Q: The site on this target turns on an exposed loop tyrosine, with a glutamate two positions before it. What are the two starting sequences? The target is a peptidase C39-like domain-containing protein from Bacteroidota: MSEDIKLDFKVELQAGQRMCWAAVAITVSKFYDKESESNQIDLAKDVFGENYDQFYSPESALSIYNNLSSELNRSLTRAEISEELINGRPITACMKHFVGWHLVVIYGISQNKLLIADPLLGEVQCEIDAFTDAYETYYSWTHTYKTKAANE
The binder is a nanobody, numbered sequentially along the chain: QVQLVESGGGLVQAGGSLRLSCAASGSTGTIANKGWYRQAPGKERELVAAILDDGITLYADSVKGRFTISRDNAKNTVYLQMNSLKPEDTAVYYCNFGFSEREGGILIRTNYWGKGTPVTVSS

Predicted structure:
């Protein structure tokens, strides 16, 4: 019996064109640490200095605040998604197309739809199979970054 | 609600051409993105071509220069012109229409798939 699950996850729009990783790292960190005052621009400057609007790997980004649990070179099934969410863990998904990639966070599931924090679009809802194969038409879900609280 | 009807598939010799069509019924509203996908036996479904709501087109490297996606928004129809066909283009071709609406600050994405139209390219 599958129930609706929605984590108390706050979406942030990315602060720069190449900074979906920073938005994800910051929002995941704030999800697990409500007292955090970190922000995307300071984080990106710490990584890259003054020319900070640059791509950064999702693995590295989630590791900054010790929020990376594991990396999988695949999408998750509905059951796997539900298990992470039931245990209070948002899921970072790497969405790829021909020449680029984008990073989003799954923070909930309601009936047959995923609740997505997209650093470009804000809060998005879409069907699970559409997210997997046809997110924004041309993205597919290729990599998963499971998250954890920093003290785990 | 929205139904997608594909046509134009069939058997063709290598080097030949086919034109696929996919018409949406049940709605005359704005359609955001449209795409053609294909699935060969034993393989995962892959994106072949997309046309975005702003008219930008994207193509898989394997079809670039040979296939052309186009649309007729008045008819809610997307087309795929396939030229210089090769045996490796053999697959079931699917269209996908992506609809978007914003509800209270939340972006709702709904995708509809066609049933598929088989394309066989003989050597």

A: That tyrosine is Y138 of the target. In the starting model, the binder's L47, L52 and L58 pack on it. CDR3 runs beside the target strand L121 to C126, where L107 and R109 pair backbone to backbone with it, and R109 also forms a salt bridge with the target's E136. The binder's N33 hydrogen-bonds to the target's T137. None of this has been tested at the bench: structures and outcomes alike are computed predictions.

Q: Trial 1 combines I31P in CDR1, L58A in CDR2, and L107R and I108V in CDR3. Is binding to the target worse or better with these four mutations?

A: Worse, by a large predicted margin, so the starting design remains the best design so far. L58 had packed on the target's Y138, L107 on L121 and V124, and I108 on Q125, while I31 had no steady contact. The variant gives no dependable model, so its new contacts can't be read. Trimming L58 to alanine removes greasy surface, which may contribute, but four mutations came together and none can be singled out.

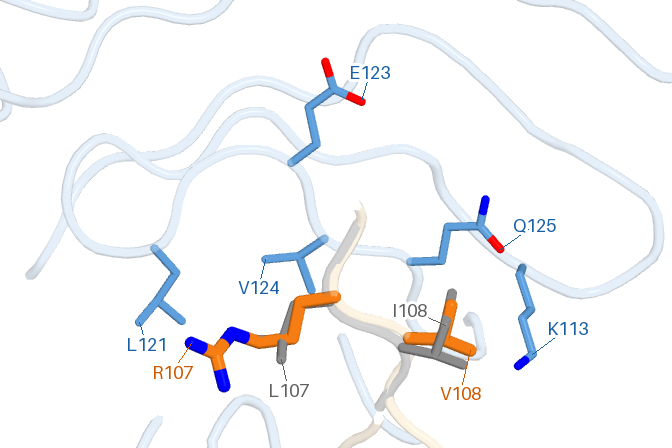
Close-up of L107R and I108V, with the old side chains in gray, the new ones in orange and the target's K113, L121, E123, V124 and Q125 in blue. In every panel, a dashed line is a polar contact in that particular model; only those that persist from model to model count as bonds in the text.

Q: Trial 2 makes two CDR3 mutations in the starting design, L107R and R109A. I would be grateful to learn whether this variant is expected to keep, gain or lose binding to the target.

A: Likely to gain binding, and by a large margin; it becomes the best design so far. R107 keeps L107's packing on L121 and V124 and its backbone pairing with E123 and Q125, and adds a salt bridge to E136. A109 gives up R109's salt bridge and its packing on C126, but keeps the backbone pairing with Q125. Nearby, N96 and the backbones of N33 and G98 now hydrogen-bond to T137, while N33's side chain loses its bond there. The positive charge facing E136 has in effect moved from 109 to 107, which seems to suit the site, though the pair can't be split.

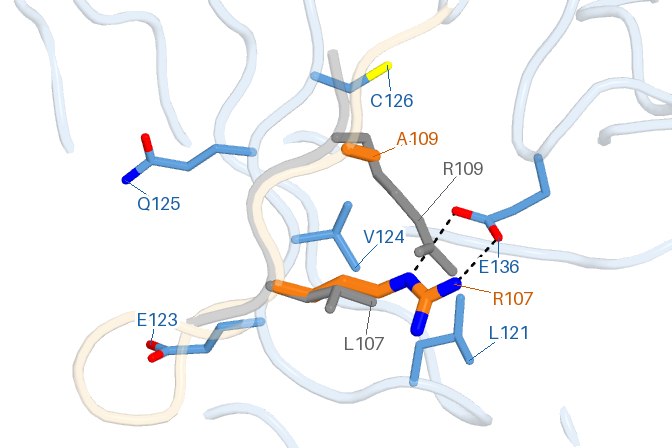
Close-up of L107R and R109A beside the target's L121, E123, V124, Q125, C126 and E136.

Q: Trial 3 puts L58R in CDR2 together with N96R, R107K and N111Q in CDR3. Does this set make the binder stickier to the target?

A: No, far less sticky by prediction, and the trial 2 design stays the best so far. There, L58 packs on the target's H97 and Y138, N96 hydrogen-bonds to T137, R107 bridges to E136, and N111 packs on A130 and bonds to the backbone of A134. The variant's pose is too uncertain to show what replaces these. Swapping L58 and N96 for bulky charged arginines may be disruptive, but the mutations aren't separated.

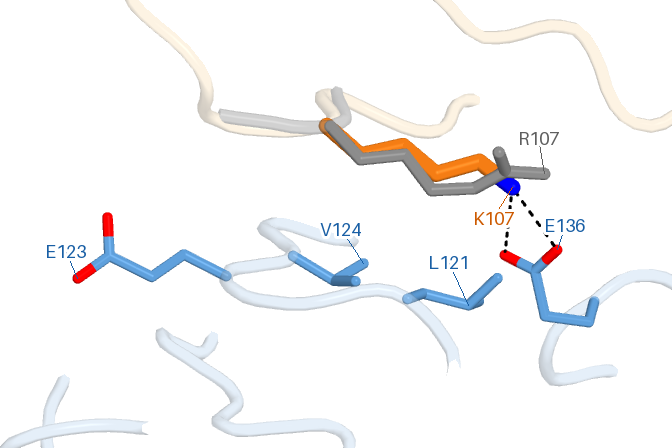
Close-up of R107K beside the target's L121, E123, V124 and E136.

Q: Trial 4 has two mutations in CDR3, N96Q and I106F. I was wondering whether you might tell me if they make this binder a weaker binder of the target.

A: Yes, a much weaker binder in the predictions, so the best design so far is unchanged. N96 had hydrogen-bonded to T137, and I106 had packed on E123 and Q125. No trustworthy pose emerges for the variant. Both new side chains are larger than the old ones, which may be hard to fit, but which mutation matters more is unknown.

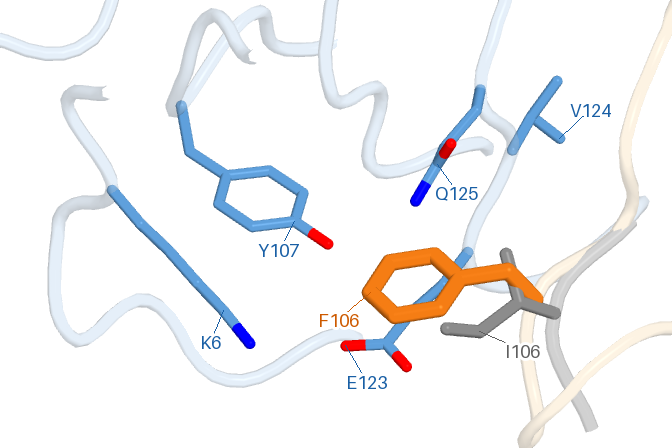
Close-up of I106F beside the target's K6, Y107, E123, V124 and Q125.

Q: Trial 5 brings together N33S in CDR1, A50S in CDR2, and I106M and R107K in CDR3. If you can, please tell me: does the binder become less sticky toward the target?

A: Yes, far less sticky, as modelled, and the mutations are dropped. N33 had bonded through its side chain to the backbone of E136, and through its own backbone to T137. A50 only grazed Y138, I106 packed on E123 and Q125, and R107 held E136. The replacement contacts can't be modelled reliably. Serine is shorter than asparagine and may not reach as far, but with four mutations that stays a guess.

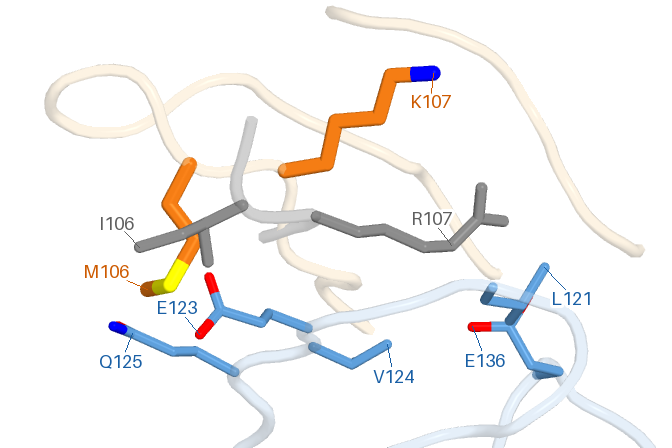
Close-up of R107K and I106M, the variant laid onto the earlier design's pose, with the target's L121, E123, V124, Q125 and E136.

Q: Trial 6 is a single CDR3 mutation, A109M. Is binding to the target worse or better with it?

A: Worse, by a plain predicted margin; A109 stays. M109 keeps the backbone pairing with Q125 and adds packing on V124, C126, Y135 and E136, yet the hydrogen bonds to T137 from N96 and from the backbones of N33 and G98 disappear. The likely reading is that the larger side chain costs more nearby than its own packing returns.

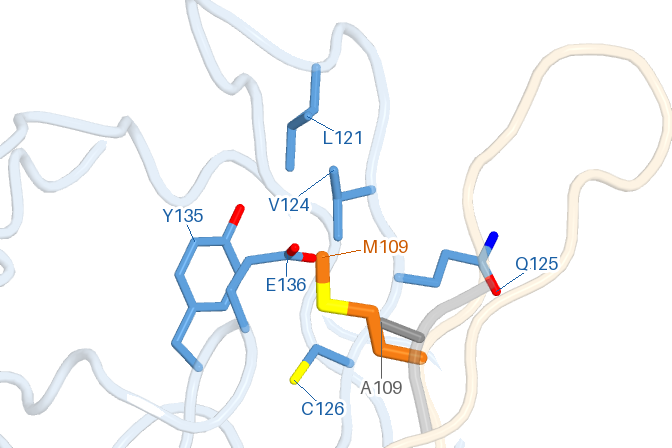
Close-up of A109M beside the target's L121, V124, Q125, C126, Y135 and E136.

Q: Trial 7 pairs L52G in CDR2 with R107K in CDR3. Is this variant expected to keep, gain or lose binding to the target?

A: Likely to lose binding, and heavily, so the trial 2 design still leads. L52's side chain had packed on Y138; G52 offers only a backbone hydrogen bond there. A50 picks up packing on Y138, but L47 loses its own. K107 keeps the salt bridge to E136 and the backbone pairing, but no longer packs on L121. Hydrogen bonds from N96 and the G98 backbone to T137 also go. Lost side-chain surface at both positions may explain the drop, in shares the trial can't assign.

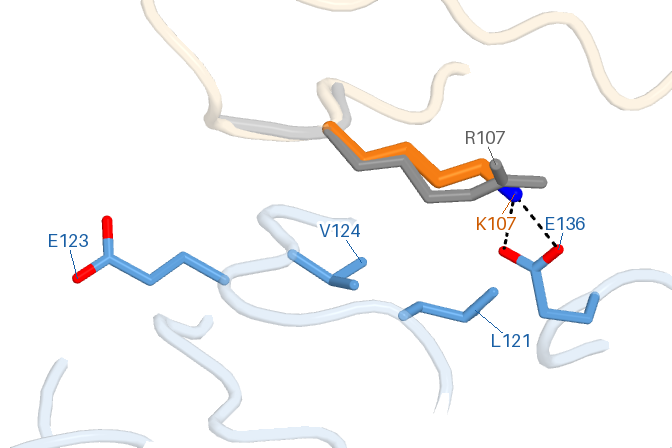
Close-up of R107K beside the target's L121, E123, V124 and E136.

Q: Trial 8 tests I108E alone, in CDR3. Does it make this binder stickier to the target?

A: No, about equally sticky by prediction, and the mutation isn't carried forward. I108 packs on Q125; E108 still does, and adds a salt bridge with the target's K113. The opposite charges match, but the gain may be offset by the loss of a greasy side chain.

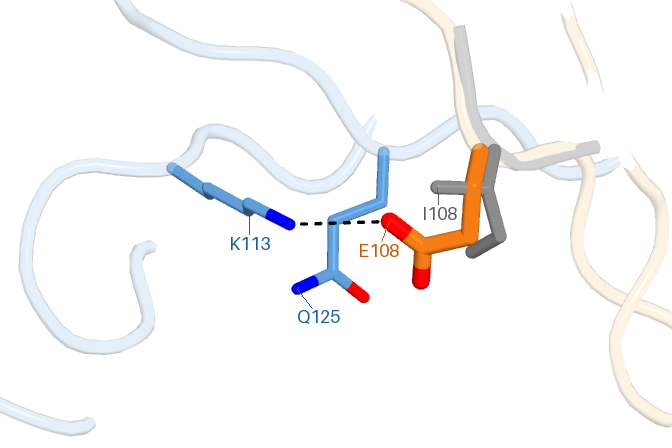
Close-up of I108E beside the target's K113 and Q125.

Q: Trial 9 joins N33V in CDR1 with L52K in CDR2. Do these mutations make this binder a weaker binder of the target?

A: Yes, a weaker binder, as predicted, and neither is kept. N33 had hydrogen bonds to the backbone of E136 and, from its own backbone, to T137; V33 only packs on T137 and Y138. K52 still packs on Y138, as L52 did. Valine's side chain can't hydrogen-bond, so N33V is the likelier cause, though the two weren't tried apart.

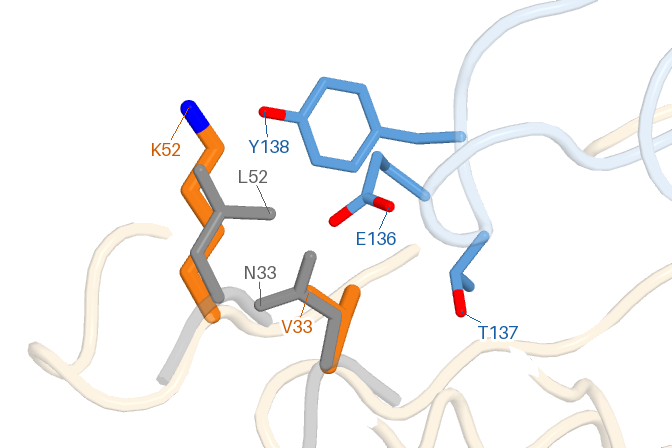
Close-up of N33V and L52K beside the target's E136, T137 and Y138.

Q: Trial 10 combines N96Y and A109S, both in CDR3. With this variant, does the binder become less sticky toward the target?

A: Yes, much less sticky in the predictions, and the best design so far stands. N96 had hydrogen-bonded to T137, and A109 had paired through its backbone with Q125. The model can't place the variant with any assurance. Tyrosine is far bulkier than asparagine, which may be the larger problem, but the pair leaves that open.

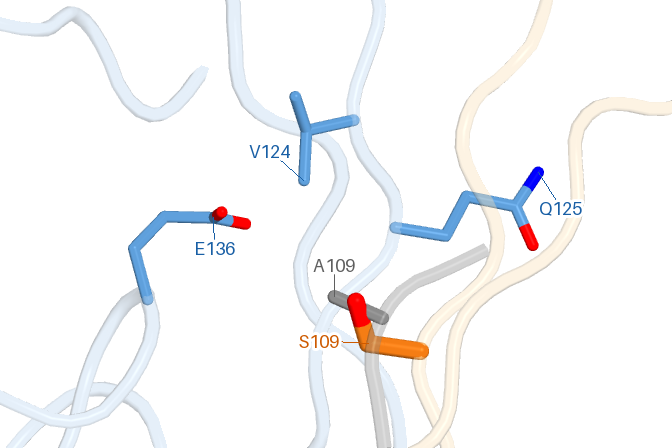
Close-up of A109S beside the target's V124, Q125 and E136.

Q: Trial 11 changes one CDR3 residue, G98R. Is binding to the target worse or better with it?

A: Worse, by a large predicted margin, so G98 remains. Its backbone had hydrogen-bonded to T137. What R98 would touch is unclear, as the pose isn't reliable. A long, charged side chain in place of none may simply be too much here.

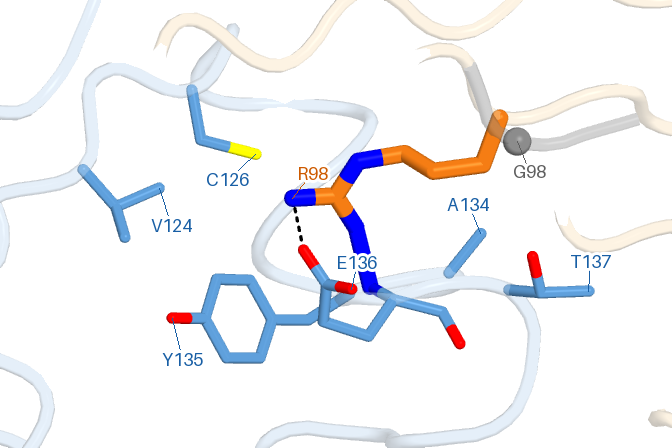
Close-up of G98R beside the target's V124, C126, A134, Y135, E136 and T137.

Q: Trial 12 has K34M in CDR1 with G98V, T110N and N111H in CDR3. Is the variant expected to keep, gain or lose binding to the target?

A: Likely to gain binding, by a plain margin; all four mutations carry forward in the new best design so far. V98 keeps the backbone bond to T137 and adds packing on E136. H111 still packs on A130 and bonds to the backbone of A134, and now also packs on Y135 and bonds to the backbone of E136. M34 and N110 make only glancing contact, with T137 and K113. The added contacts at 98 and 111 may account for the gain, but the group wasn't split.

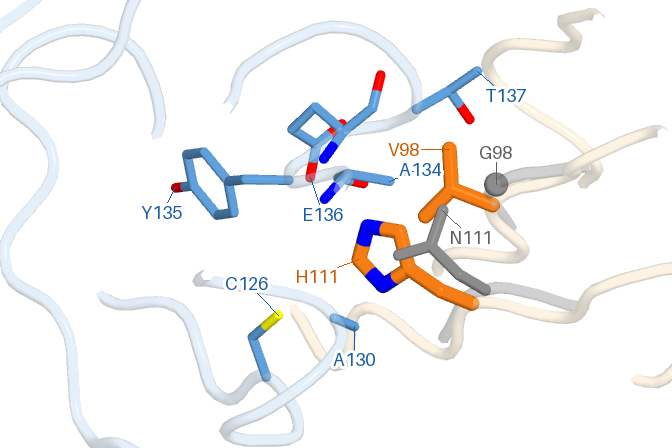
Close-up of N111H and G98V beside the target's C126, A130, A134, Y135, E136 and T137.

Q: Trial 13 adds L52R in CDR2 to that design. Does it make this binder stickier to the target?

A: Yes, stickier by a plain predicted margin, and R52 is carried forward. Like L52, it packs on Y138. N33 and A50 now pack on Y138 too, and H111 on E136, while I106 loses its packing on Q125. Arginine is long and can lie against an aromatic ring while staying at ease in water, a plausible reason for the gain.

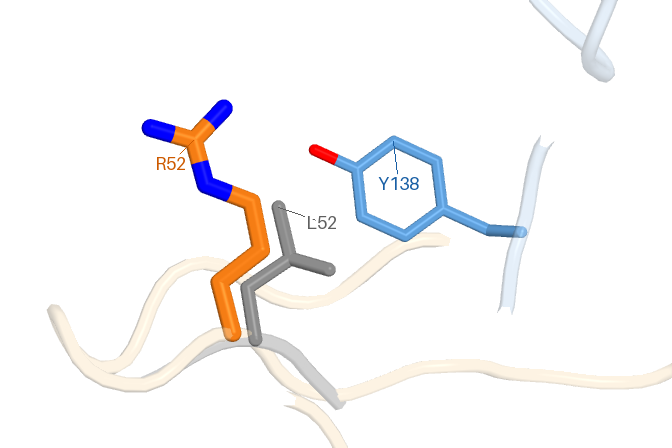
Close-up of L52R beside the target's Y138.

Q: Trial 14 tries R107K by itself, in CDR3. Does the change make this binder a weaker binder of the target?

A: Yes, a weaker binder by prediction, and R107 stays. K107 keeps the salt bridge to E136, the backbone pairing with E123 and Q125, and the packing on V124, but loses the packing on L121. I106 regains Q125. The charge is the same, so arginine's larger side chain probably matters too.

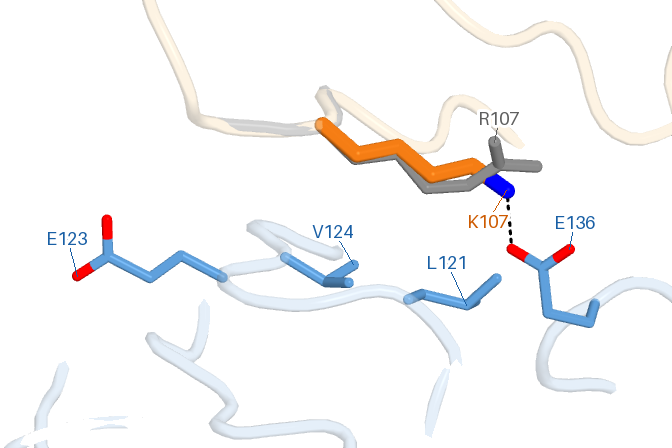
Close-up of R107K beside the target's L121, E123, V124 and E136.

Q: Trial 15 is A109E, also alone in CDR3. Does the binder become less sticky toward the target?

A: Yes, far less sticky, as modelled, so the mutation is rejected. E109 keeps the backbone pairing with Q125 and packs on V124, C126, Y135 and E136, but sets one negative charge close to another, E136. That repulsion is the likely reason.

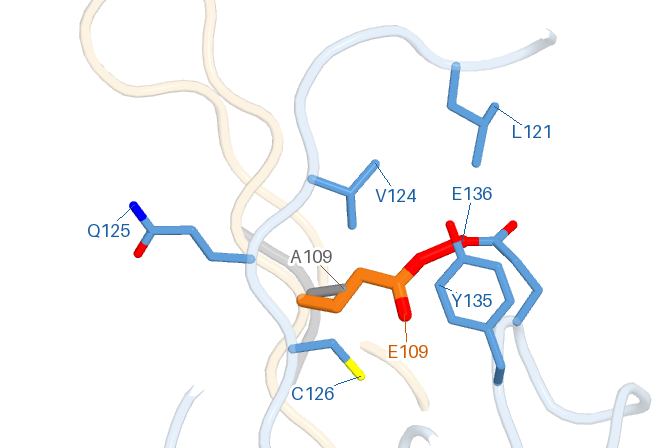
Close-up of A109E beside the target's L121, V124, Q125, C126, Y135 and E136.

Q: Which design is the overall best?

A: The one from trial 13, predicted to bind far better than the start. It carries K34M, L52R, G98V, L107R, R109A, T110N and N111H: QVQLVESGGGLVQAGGSLRLSCAASGSTGTIANMGWYRQAPGKERELVAAIRDDGITLYADSVKGRFTISRDNAKNTVYLQMNSLKPEDTAVYYCNFVFSEREGGIRIANHYWGKGTPVTVSS

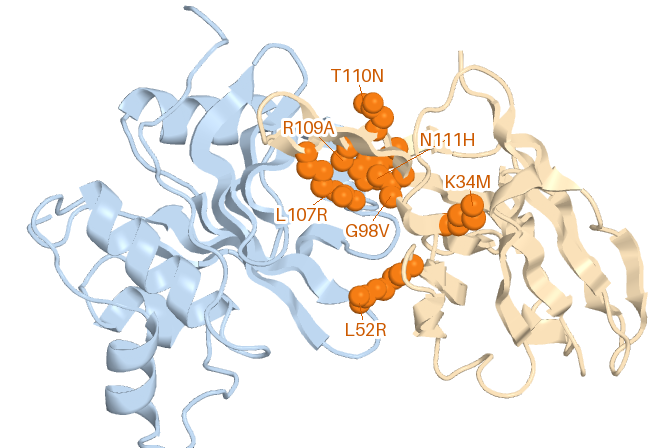
The whole final complex, target in pale blue and binder in pale orange, with side chains that differ from the start as orange spheres.

Q: What does this target want from a binder?

A: The predictions favor a positive charge at 107 facing E136, with arginine ahead of lysine, the one comparison there made alone. At 109 they favor a small residue: methionine and glutamate each lost alone, and glutamate also brings a like charge near E136. At 52, a long side chain that packs on Y138 suits the site; arginine gained alone, while glycine lost in company with R107K.

Position 98 accepts valine, at least within its group, but not arginine. N33 and N96 hydrogen-bond around E136 and T137, and every variant replacing either lost, though always alongside other mutations. The same doubt covers L58 and I106, greasy residues best left alone for now. Histidine at 111 came with a gain, again in a group. Position 108 is more forgiving: glutamate there, near K113, changed little.